How a two-chain antibody reads one face of an immunity protein

Y21 is the residue to find first on this target. It is a tyrosine on a strand, and in the starting design the phenylalanines H:F101 and L:F94, one from each antibody chain, both rest against it. Around it lie a helix carrying R49, R52, V53, L55 and N56, and strands and loops with acidic residues such as E12, E25, D43 and E106. The target is an Imm8 family immunity protein from Clostridium, and the binder is an antibody Fv. H: marks its heavy chain and L: its light chain; residues without a prefix belong to the target. Numbers simply count along each chain as shown. The structures and binding outcomes here all come from computer models; none has been measured.

Target: MMIKTFVKMMEEWGEDVDDFYVSYEVGIGPSEIKGAFEAFYLDIISPKRLERVLLNGGIIIPRGYMITSDFNVKEIENQINKIIKRCETKDLDDTYHNISKFLRWEEDSI

Starting design (heavy chain, then light chain): VH: EVQLVESGGGLVQPGGSLRLSCAASGFTVSSYIIHWVRQAPGKGLEWVAYIQTRGGSTSYADSVKGRFTISADTSKNTAYLQMNSLRAEDTAVYYCARLEFPDKFALAYWGQGTLVTVSS VL: DIQMTQSPSSLSASVGDRVTITCRASQSIENRLAWYQQKPGKAPKLLIYSASNLESGVPSRFSGSRSGTDFTLTISSLQPEDFATYYCQQVLSFRLTFGQGTKVEIK

A model of the two together, with the target as the first chain:
Amino acid sequence: MMIKTFVKMMEEWGEDVDDFYVSYEVGIGPSEIKGAFEAFYLDIISPKRLERVLLNGGIIIPRGYMITSDFNVKEIENQINKIIKRCETKDLDDTYHNISKFLRWEEDSI
Amino acid sequence: EVQLVESGGGLVQPGGSLRLSCAASGFTVSSYIIHWVRQAPGKGLEWVAYIQTRGGSTSYADSVKGRFTISADTSKNTAYLQMNSLRAEDTAVYYCARLEFPDKFALAYWGQGTLVTVSS
Amino acid sequence: DIQMTQSPSSLSASVGDRVTITCRASQSIENRLAWYQQKPGKAPKLLIYSASNLESGVPSRFSGSRSGTDFTLTISSLQPEDFATYYCQQVLSFRLTFGQGTKVEIK
């Protein structure tokens, strides 16, 4: 299992470098099958941005969130690879289901 | 009860200026992203601008950038749209709306709109 | 900016018809799409948020669905009060964009 695509969908930056909100689509699929992957969604948010977002009293249940003060694409990719490795089983459907506990899976109706 | 009320629309000559107000009640404007959306007579909806008061974030549609300025006065719980160098194509009903983020990703609350007519 | 391509631009239908309106996003937007209904002289009214969730008070004959970047609003059995203009809107980016609108007219 590997990252097949890693596409930034949107980004919002404040005046400070530690004020950001960035969304990705991540294609994840079996290494041995070209073009086979499932879409997963991920938000990267800084603590400063998160505090502002929640001023309206809203609640985030943080599936598919990475909270960090330093935006570093290499470290984000490393974390996704760790999730994939942790979630991988012999059954492809089980693997996607396990990944969906950390990232928002496109095929998840929730 | 959440309400938004626009005011300040009217008839103006090309090249003129108007300031629209969006008075909010039932919530604090500084806790939300406020949008302006316009609709020319017989036409579709066009996003104009947004403000996120906390953090000072603003953005504008290309059609109005450099001519329109969005702002807010938190002491009056009101957002504003300053419109300068008005053109005939700016003729529209102007709505303000509150973004329901992060809960719904939608504009659930709209004002009733205020008409701006730019005509000789 | 994210482009929303809505079709058809208008349609004629009878009461009781099944009506389908589509939007395509120019890029992936996850499920961050809203549908609105607008009647003449009124502000738009939220129908569907997050692609498929009904707003409170919206009749169950309205439904939304997603397949990749293609989004569909369906009215299962058109009622007299459903003759209106419908808009999709992406809400992934805070620089919001709307579809061109679909006017649903009585046949």
């Amino acid at each position: 299992m590997m990252i097949k695509t890693f596409v930034k969908m949107m980004e919002e930056w404040g005046e400070d470098v530690d004020d950001f909100y960035v969304s990705y689509e991540v294609g994840i699929g079996p290494s041995e099958i070209k073009g086979a992957f499932e879409a997963f969604y991920l938000d990267i948010i800084s603590p400063k941005r998160l505090e502002r977002v929640l001023l309206n009293g809203g609640i985030i249940i943080p599936r598919g969130y990475m909270i960090t003060s330093d935006f570093n694409v290499k470290e984000i990719e490393n974390q996704i690879n760790k999730i994939i490795k942790r979630c991988e089983t012999k059954d492809l459907d089980d693997t996607y289901h396990n990944i969906s506990k950390f990232l928002r899976w496109e095929e998840d109706s929730i | 009860e959440v309400q938004l009320v626009e005011s300040g629309g009217g008839l103006v000559q090309p090249g003129g200026s108007l300031r629209l107000s969006c008075a909010a009640s039932g919530f604090t404007v500084s806790s939300y992203i406020i949008h302006w959306v316009r609709q020319a007579p017989g036409k579709g909806l066009e996003w104009v601008a947004y403000i996120q008061t906390r953090g000072g974030s603003t953005s504008y549609a290309d059609s109005v950038k450099g001519r329109f300025t969005i702002s807010a006065d938190t002491s009056k719980n009101t957002a504003y749209l300053q419109m300068n160098s008005l053109r005939a194509e700016d003729t529209a009903v102007y709505y303000c709306a509150r973004l329901e983020f992060p809960d719904k990703f939608a504009l659930a609350y709209w004002g009733q709109g205020t008409l701006v007519t730019v005509s000789s | 900016d994210i482009q929303m391509t809505q079709s058809p631009s208008s349609l004629s239908a009878s009461v009781g018809d099944r009506v389908t309106i589509t939007c395509r996003a120019s890029q992936s937007i996850e499920n961050r799409l809203a549908w609105y209904q607008q009647k003449p002289g009124k502000a738009p009214k939220l129908l569907i948020y997050s692609a498929s969730n009904l707003e409170s008070g919206v009749p169950s004959r309205f439904s939304g669905s997603r397949s990749g970047t293609d989004f569909t609003l369906t009215i299962s059995s058109l009622q007299p009060e459903d003759f209106a203009t419908y808009y999709c809107q992406q809400v992934l980016s805070f620089r919001l964009t709307f579809g061109q609108g679909t006017k649903v007219e009585i046949k």

The starting design is the first reference. Each design below changes the current reference, and a design predicted to be better takes its place.

We are deciding which designs to keep. Should H:D103Y, a substitution in the third heavy-chain loop, be predicted to bind the target worse than the reference?

Yes, far worse than the reference, which stays as it is. H:D103 has only slight contact with G58 and I59. The model finds no reliable placement for the tyrosine, so the contacts don't explain the size of the drop. A bulkier side chain may simply be hard to fit here in this version of the loop.

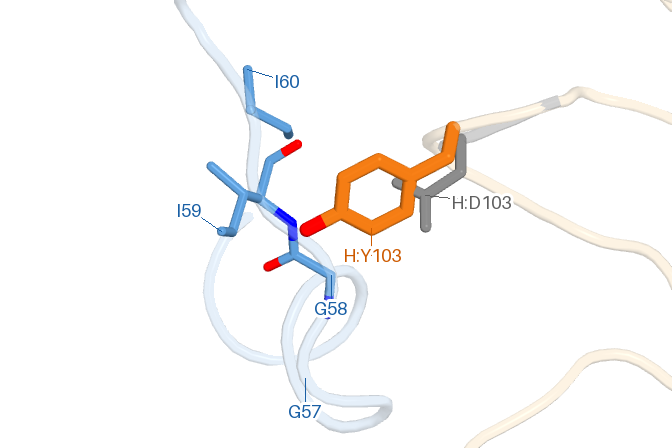
H:D103Y laid onto the earlier design's pose, near G57, G58, I59 and I60, with the old side chain gray, the new one orange and the target's residues blue. Only one of the repeated predictions is pictured each time, with dashes for its possible hydrogen bonds; the description keeps to bonds found in a majority of the models.

Could you check whether H:F101G/L:E30I gives the target a stronger predicted partner than the reference?

No, a much weaker one, and the reference is unchanged. H:F101 lies against Y21 and V53, and its backbone hydrogen-bonds to N56. L:E30 touches Y41 and forms a salt bridge with R104. Neither replacement is placed reliably. Glycine has no side chain to cover Y21, and isoleucine has no charge to offer R104, so either loss could contribute; the pair can't say which matters more.

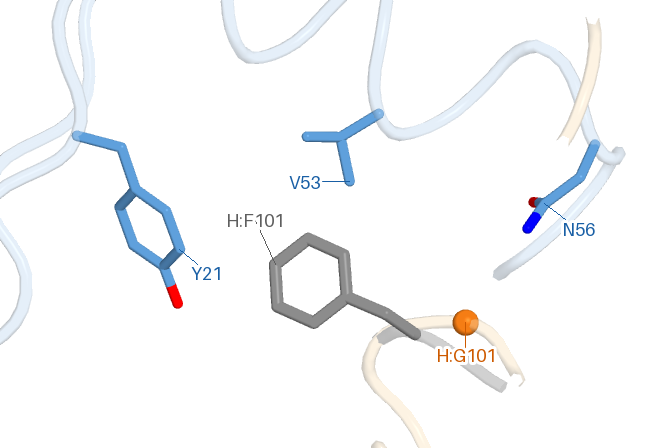
H:F101G laid onto the earlier design's pose, with Y21, V53 and N56.

Answer with up, down or flat: how does H:F101Q, on its own, affect predicted binding?

Down, by a large margin, so the starting design remains the reference. The glutamine still reaches Y21 and now M10, but V53 is lost and the whole pose shifts. L:R66 gives up its hydrogen bond to Y41 and its salt bridge with E106. A likely reason is that a polar side chain is a poor substitute for an aromatic one against Y21 and V53.

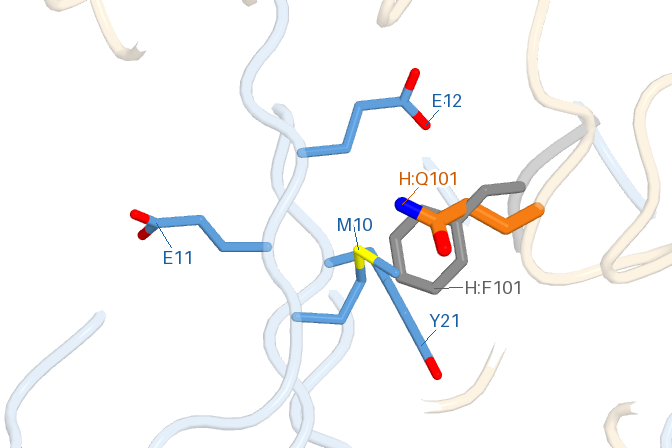
H:F101Q with the old binder laid onto the new pose, near M10, E11, E12 and Y21.

Should H:Q52E, in the second heavy-chain loop, be expected to bind worse than the reference?

No, it is predicted to bind better, and H:E52 is carried forward in the new reference. H:Q52 makes only light contact with R49 and R52, whereas H:E52 forms a salt bridge with R52. Elsewhere, H:G55 gains a backbone-to-backbone hydrogen bond with E15, H:S57 bonds to the backbone of W13, and L:R32 bonds to S23. There are costs too: H:S31 leaves N56, and the backbone hydrogen bonds from H:R54 to R52 and from H:F101 to N56 disappear. The gain probably owes something to placing a negative charge beside a positive one.

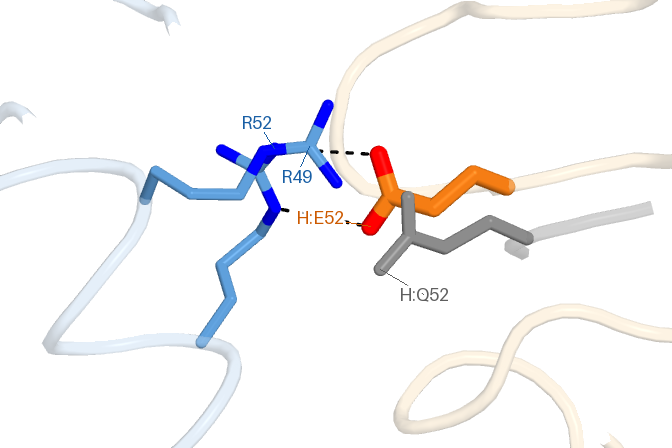
H:Q52E beside R49 and R52.

Does H:F101M/P102K, two neighbors in the third heavy-chain loop, make a stronger predicted partner than the new reference?

No, a far weaker one, and the reference holds. H:F101 covers Y21 and V53, while H:P102 sits against V53 and I60. Neither new side chain has a dependable placement. Lysine brings a charge to a greasy patch, and methionine is not aromatic; either could hurt, and this design doesn't separate them.

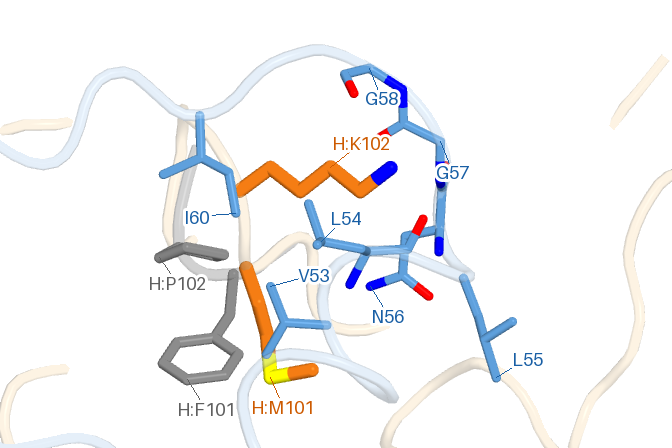
H:F101M/P102K laid onto the earlier design's pose, with V53, L54, L55, N56, G57, G58 and I60.

Up, down or flat: what does H:Y32N/L:R32N, one substitution in the first loop of each chain, do to predicted binding?

Down, and steeply; the reference stays. H:Y32 rests on N56. L:R32 hydrogen-bonds to Y21 and S23 and forms a salt bridge with D43, although it also sits close to the like-charged R104. The model can't place either asparagine with confidence. Asparagine is neutral, so the charge pairing with D43 can't survive, but the loss of H:Y32 may matter as much.

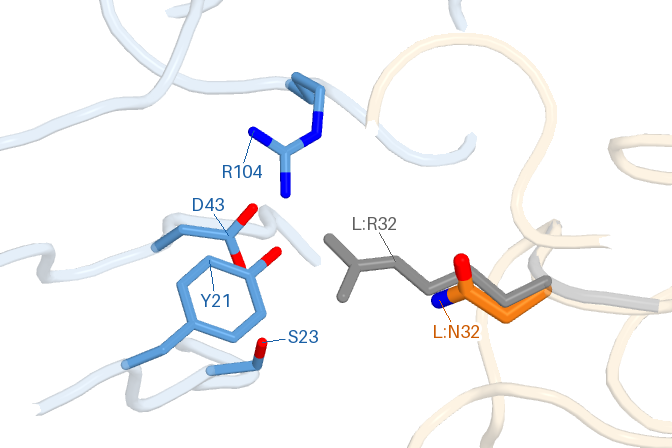
L:R32N laid onto the earlier design's pose, with Y21, S23, D43 and R104.

If we are choosing designs to keep, is H:Y32I/L:L92R predicted to be worse than the reference?

Yes, far worse, so neither substitution is kept. H:Y32 covers N56, and L:L92 lies against M9 and M10. Both new residues lack a trustworthy position. An arginine is a poor match for two methionines, which is one plausible reason, though the loss of the tyrosine is mixed in with it.

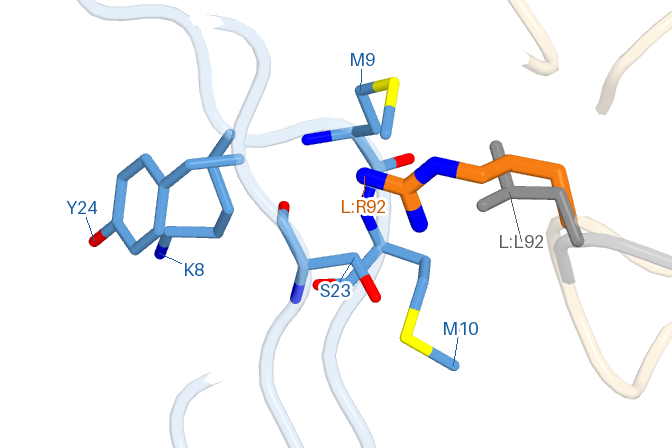
L:L92R laid onto the earlier design's pose, with K8, M9, M10, S23 and Y24.

Would L:E30D/F94K be a stronger predicted partner for the target?

No, a much weaker one; the reference is unchanged. L:E30 contacts Y41 and pairs with R104, and L:F94 lies against E12. Aspartate keeps the charge but is shorter, while lysine keeps length but loses the aromatic ring. No reliable pose shows what either does, so the blame can't be divided.

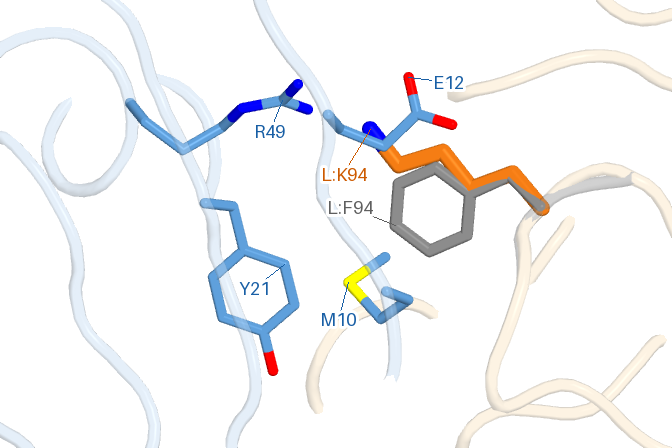
L:F94K laid onto the earlier design's pose, with M10, E12, Y21 and R49.

How does H:I33L/L:S28Y move predicted binding: up, down or flat?

Down, again by a lot, leaving the reference in place. H:I33 only grazes R49, while L:S28 hydrogen-bonds to E25. Neither replacement is confidently placed. The leucine is a mild change and the tyrosine a large one, so crowding around L:28 is a possible cause, but the contacts don't settle it.

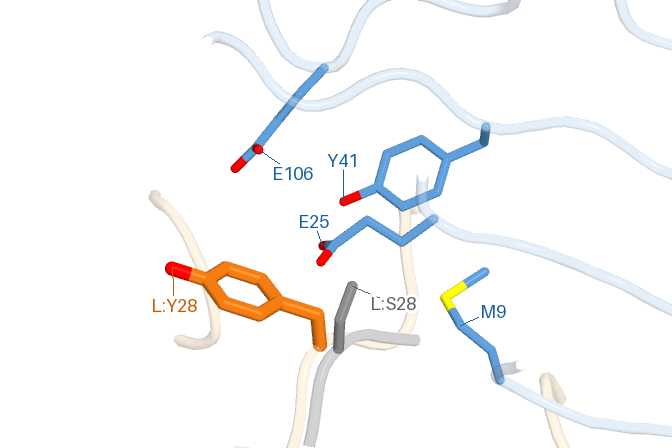
L:S28Y near M9, E25, Y41 and E106.

Is H:Y32F/E52P expected to bind worse than the reference?

Yes, far worse, and H:E52 stays in the reference. H:F32 has no lasting contact with the target, where H:Y32 had N56. H:P52 only brushes E12, and the salt bridge with R52 is gone. H:R54 also leaves L55, H:S57 loses its bond to the backbone of W13, and L:R66 loses its bond to Y41. Proline can't supply the charge that R52 was paired with, though the change at H:32 may share the blame.

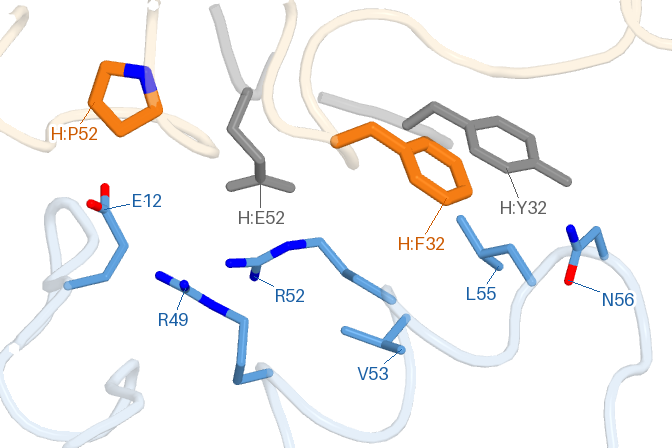
H:Y32F/E52P with E12, R49, R52, V53, L55 and N56.

Does L:F94N, made alone in the third light-chain loop, give a stronger predicted partner?

No, a far weaker one, so L:F94 is retained. The phenylalanine lies against E12. The asparagine instead touches M10 and makes a backbone-to-backbone hydrogen bond with M9, in a different overall pose. New contacts don't rescue the design, probably because a small polar side chain can't replace the bulk of an aromatic one.

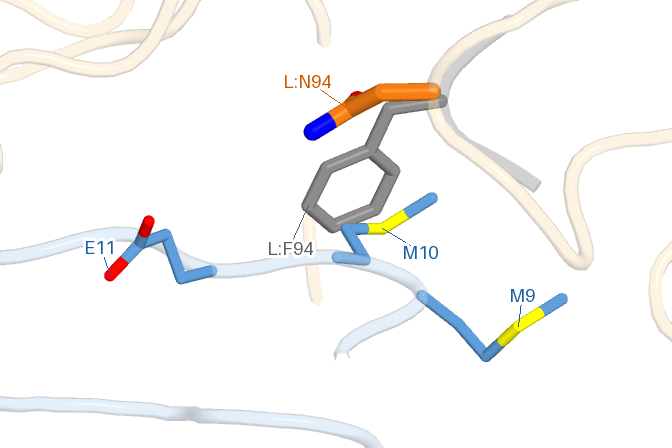
L:F94N with the old binder laid onto the new pose, near M9, M10 and E11.

Up, down or flat: where does H:S57V, in the second heavy-chain loop, leave predicted binding?

Flat: about the same as the reference, which is kept. The serine's hydrogen bond to the backbone of W13 is exchanged for valine's contact with G14. One modest contact seems to make up for the other.

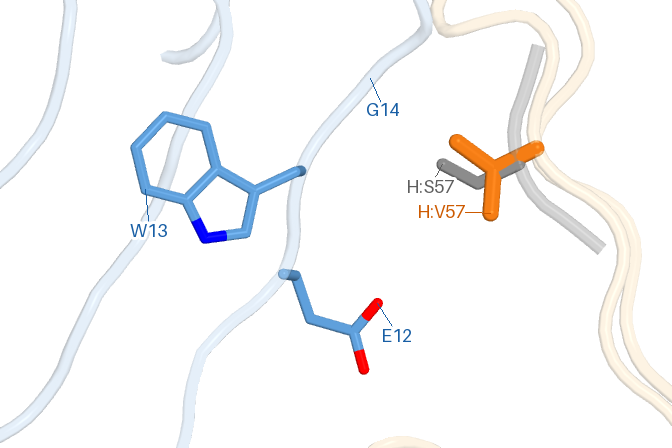
H:S57V beside E12, W13 and G14.

Should H:Y50D/L:F94L be predicted to bind worse than the reference?

Yes, far worse; both original residues stay. H:Y50 hydrogen-bonds to E12, and L:F94 lies against the same residue. The new side chains have no dependable placement. Aspartate would bring a second negative charge toward E12, a likely problem, but the leucine also removes an aromatic ring, and the two effects can't be told apart.

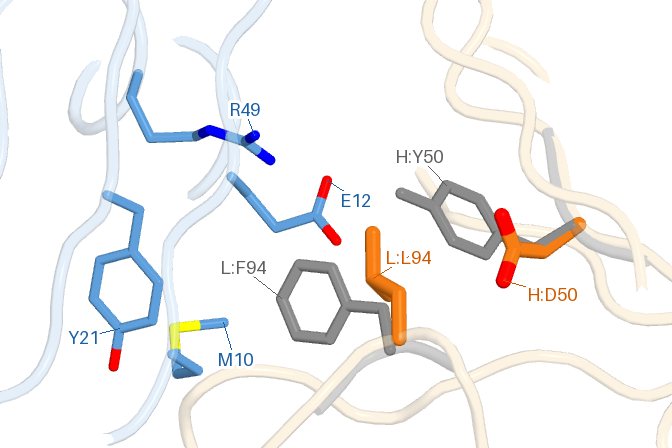
H:Y50D/L:F94L laid onto the earlier design's pose, with M10, E12, Y21 and R49.

Is H:F101Y/D103Y, two substitutions in the third heavy-chain loop, a stronger predicted partner than the reference?

Yes, a stronger one, and both tyrosines are carried forward alongside H:E52. H:Y101 keeps the contacts with Y21 and V53 and adds a hydrogen bond to R49. H:Y103 just reaches I59. In exchange, H:R54 leaves L55 and H:S57 loses its bond to the backbone of W13. The likeliest help is that tyrosine keeps the aromatic ring and adds a polar group, but the two substitutions arrive together, so the credit stays shared. H:D103Y alone fell far behind the starting design, so its effect appears to depend on its surroundings.

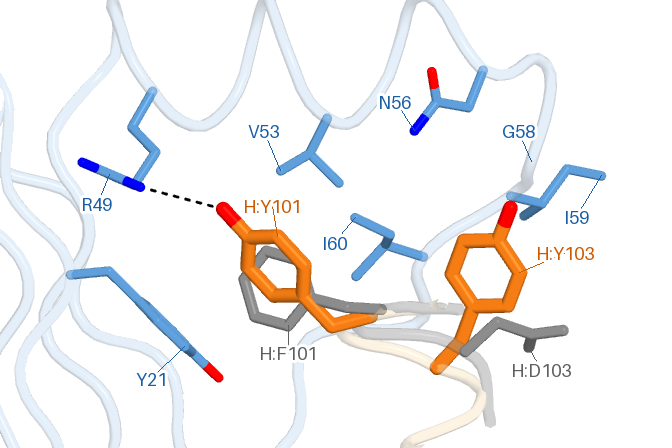
H:F101Y/D103Y with Y21, R49, V53, N56, G58, I59 and I60.

How does L:E30L/L92Y affect predicted binding: up, down or flat?

Down, by a wide margin, so the reference stands. L:E30 touches Y41 and pairs with R104; L:L92 covers M9 and M10. Neither new side chain is placed reliably. Leucine can't pair with R104, which may be part of the reason, but the tyrosine is not excluded.

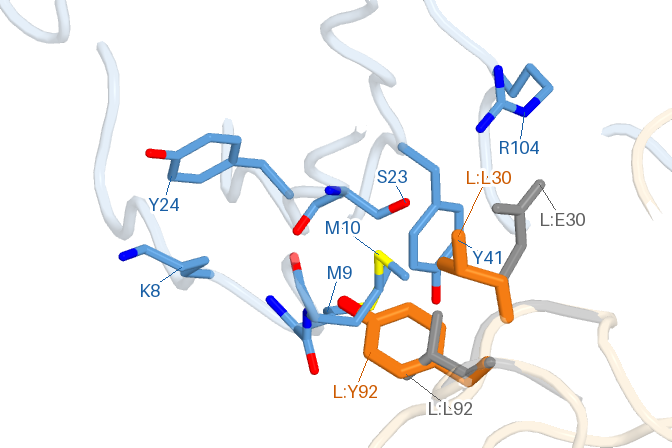
L:E30L/L92Y laid onto the earlier design's pose, with K8, M9, M10, S23, Y24, Y41 and R104.

Would you expect H:Y103I to bind worse than the reference?

No, it is predicted to bind about the same, and H:Y103 is kept. The tyrosine has only a light touch on I59, while the isoleucine settles against G58 and I60. The extra contact brings no visible gain, and the contacts don't say why.

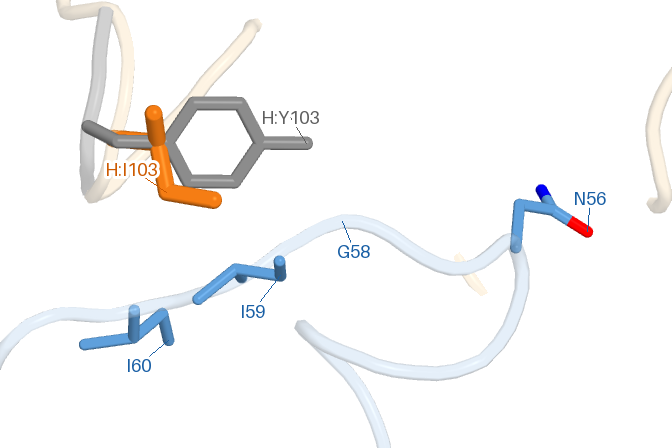
H:Y103I near N56, G58, I59 and I60.

Does H:Y32M, made alone, turn the binder into a stronger predicted partner?

No, a far weaker one, and H:Y32 stays. The tyrosine's contact with N56 vanishes, the methionine finds no steady partner, and the pose shifts. H:G55 loses its backbone bond with E15, L:R32 its bond to Y21, and L:R66 its bond to Y41. Methionine has neither the ring nor the hydroxyl of tyrosine, and that is probably what is missed.

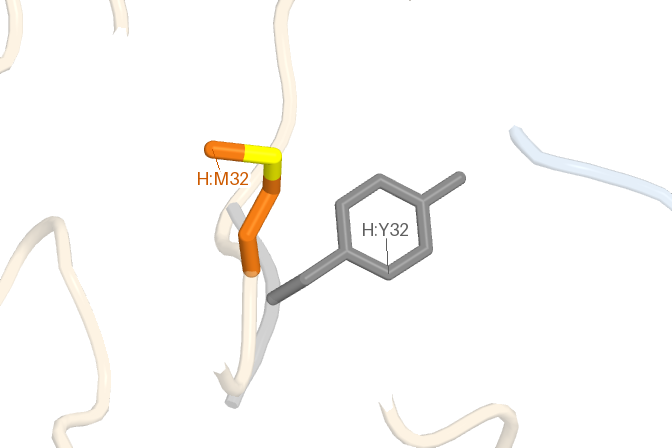
H:Y32M with the old binder laid onto the new pose, where no target residue is close enough to be drawn.

Up, down or flat: what does H:Y103S/L:E30M do to predicted binding?

Down, far below the reference, which is kept. H:S103 has no steady contact. L:M30 abandons Y41 and R104 and lies instead against E38, L92, D93 and Y96 of the target, in a different pose. Losing the negative charge opposite R104 is a plausible cause, though the serine came along with it.

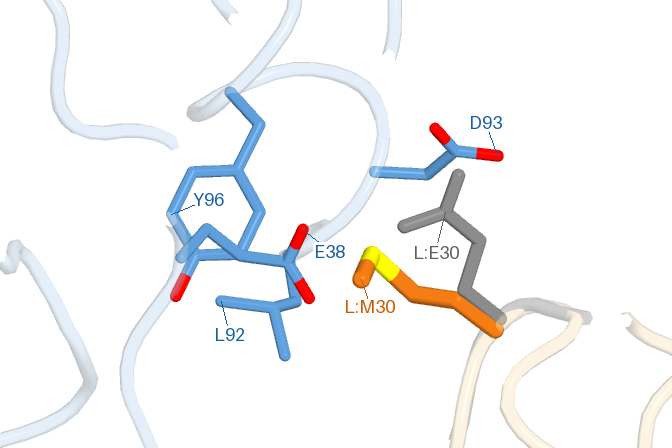
L:E30M with the old binder laid onto the new pose, near the target's E38, L92, D93 and Y96.

The best design overall is therefore the current reference, the starting design with H:Q52E/F101Y/D103Y. It is predicted to bind far better than the start.

Best design (heavy chain, then light chain): VH: EVQLVESGGGLVQPGGSLRLSCAASGFTVSSYIIHWVRQAPGKGLEWVAYIETRGGSTSYADSVKGRFTISADTSKNTAYLQMNSLRAEDTAVYYCARLEYPYKFALAYWGQGTLVTVSS VL: DIQMTQSPSSLSASVGDRVTITCRASQSIENRLAWYQQKPGKAPKLLIYSASNLESGVPSRFSGSRSGTDFTLTISSLQPEDFATYYCQQVLSFRLTFGQGTKVEIK

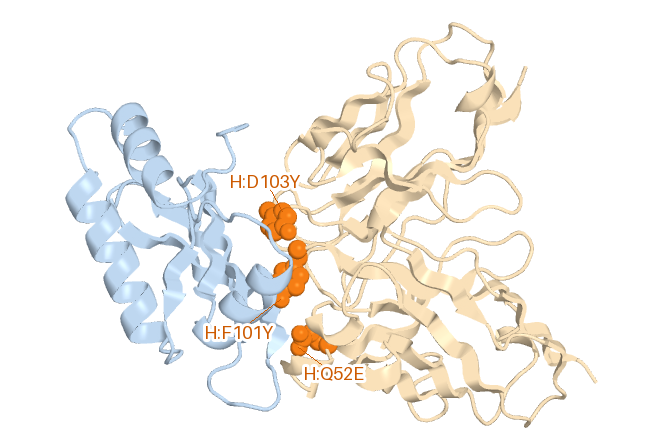
The whole final complex, with the target pale blue, the binder pale orange and the side chains that differ from the start as orange spheres.

What does this target want from a binder? The predictions favor an acid at H:52, facing R52; glutamate helped when tested alone. They favor a large aromatic residue at H:101, over Y21 and V53. Glutamine alone failed there, glycine and methionine failed in company, and tyrosine succeeded alongside H:D103Y. Tyrosine looks best at H:32, since methionine alone was costly and asparagine, isoleucine and phenylalanine fell in pairs. Phenylalanine is favored at L:94, where asparagine alone was costly.

Other positions deserve caution rather than certainty. Every replacement of L:E30 fell, which fits a need for a negative charge of the right length near R104, but each came with a second substitution. The same doubt covers H:Y50, H:P102, L:S28, L:R32 and L:L92: their contacts suggest keeping them, yet none was tested alone. H:57 tolerates valine, and H:103 accepts tyrosine or isoleucine in the improved loop, so neither seems to carry much of the predicted binding. What to avoid, on this evidence, is a small or polar side chain where an aromatic one covers the target, and the removal of a charge that already has its partner.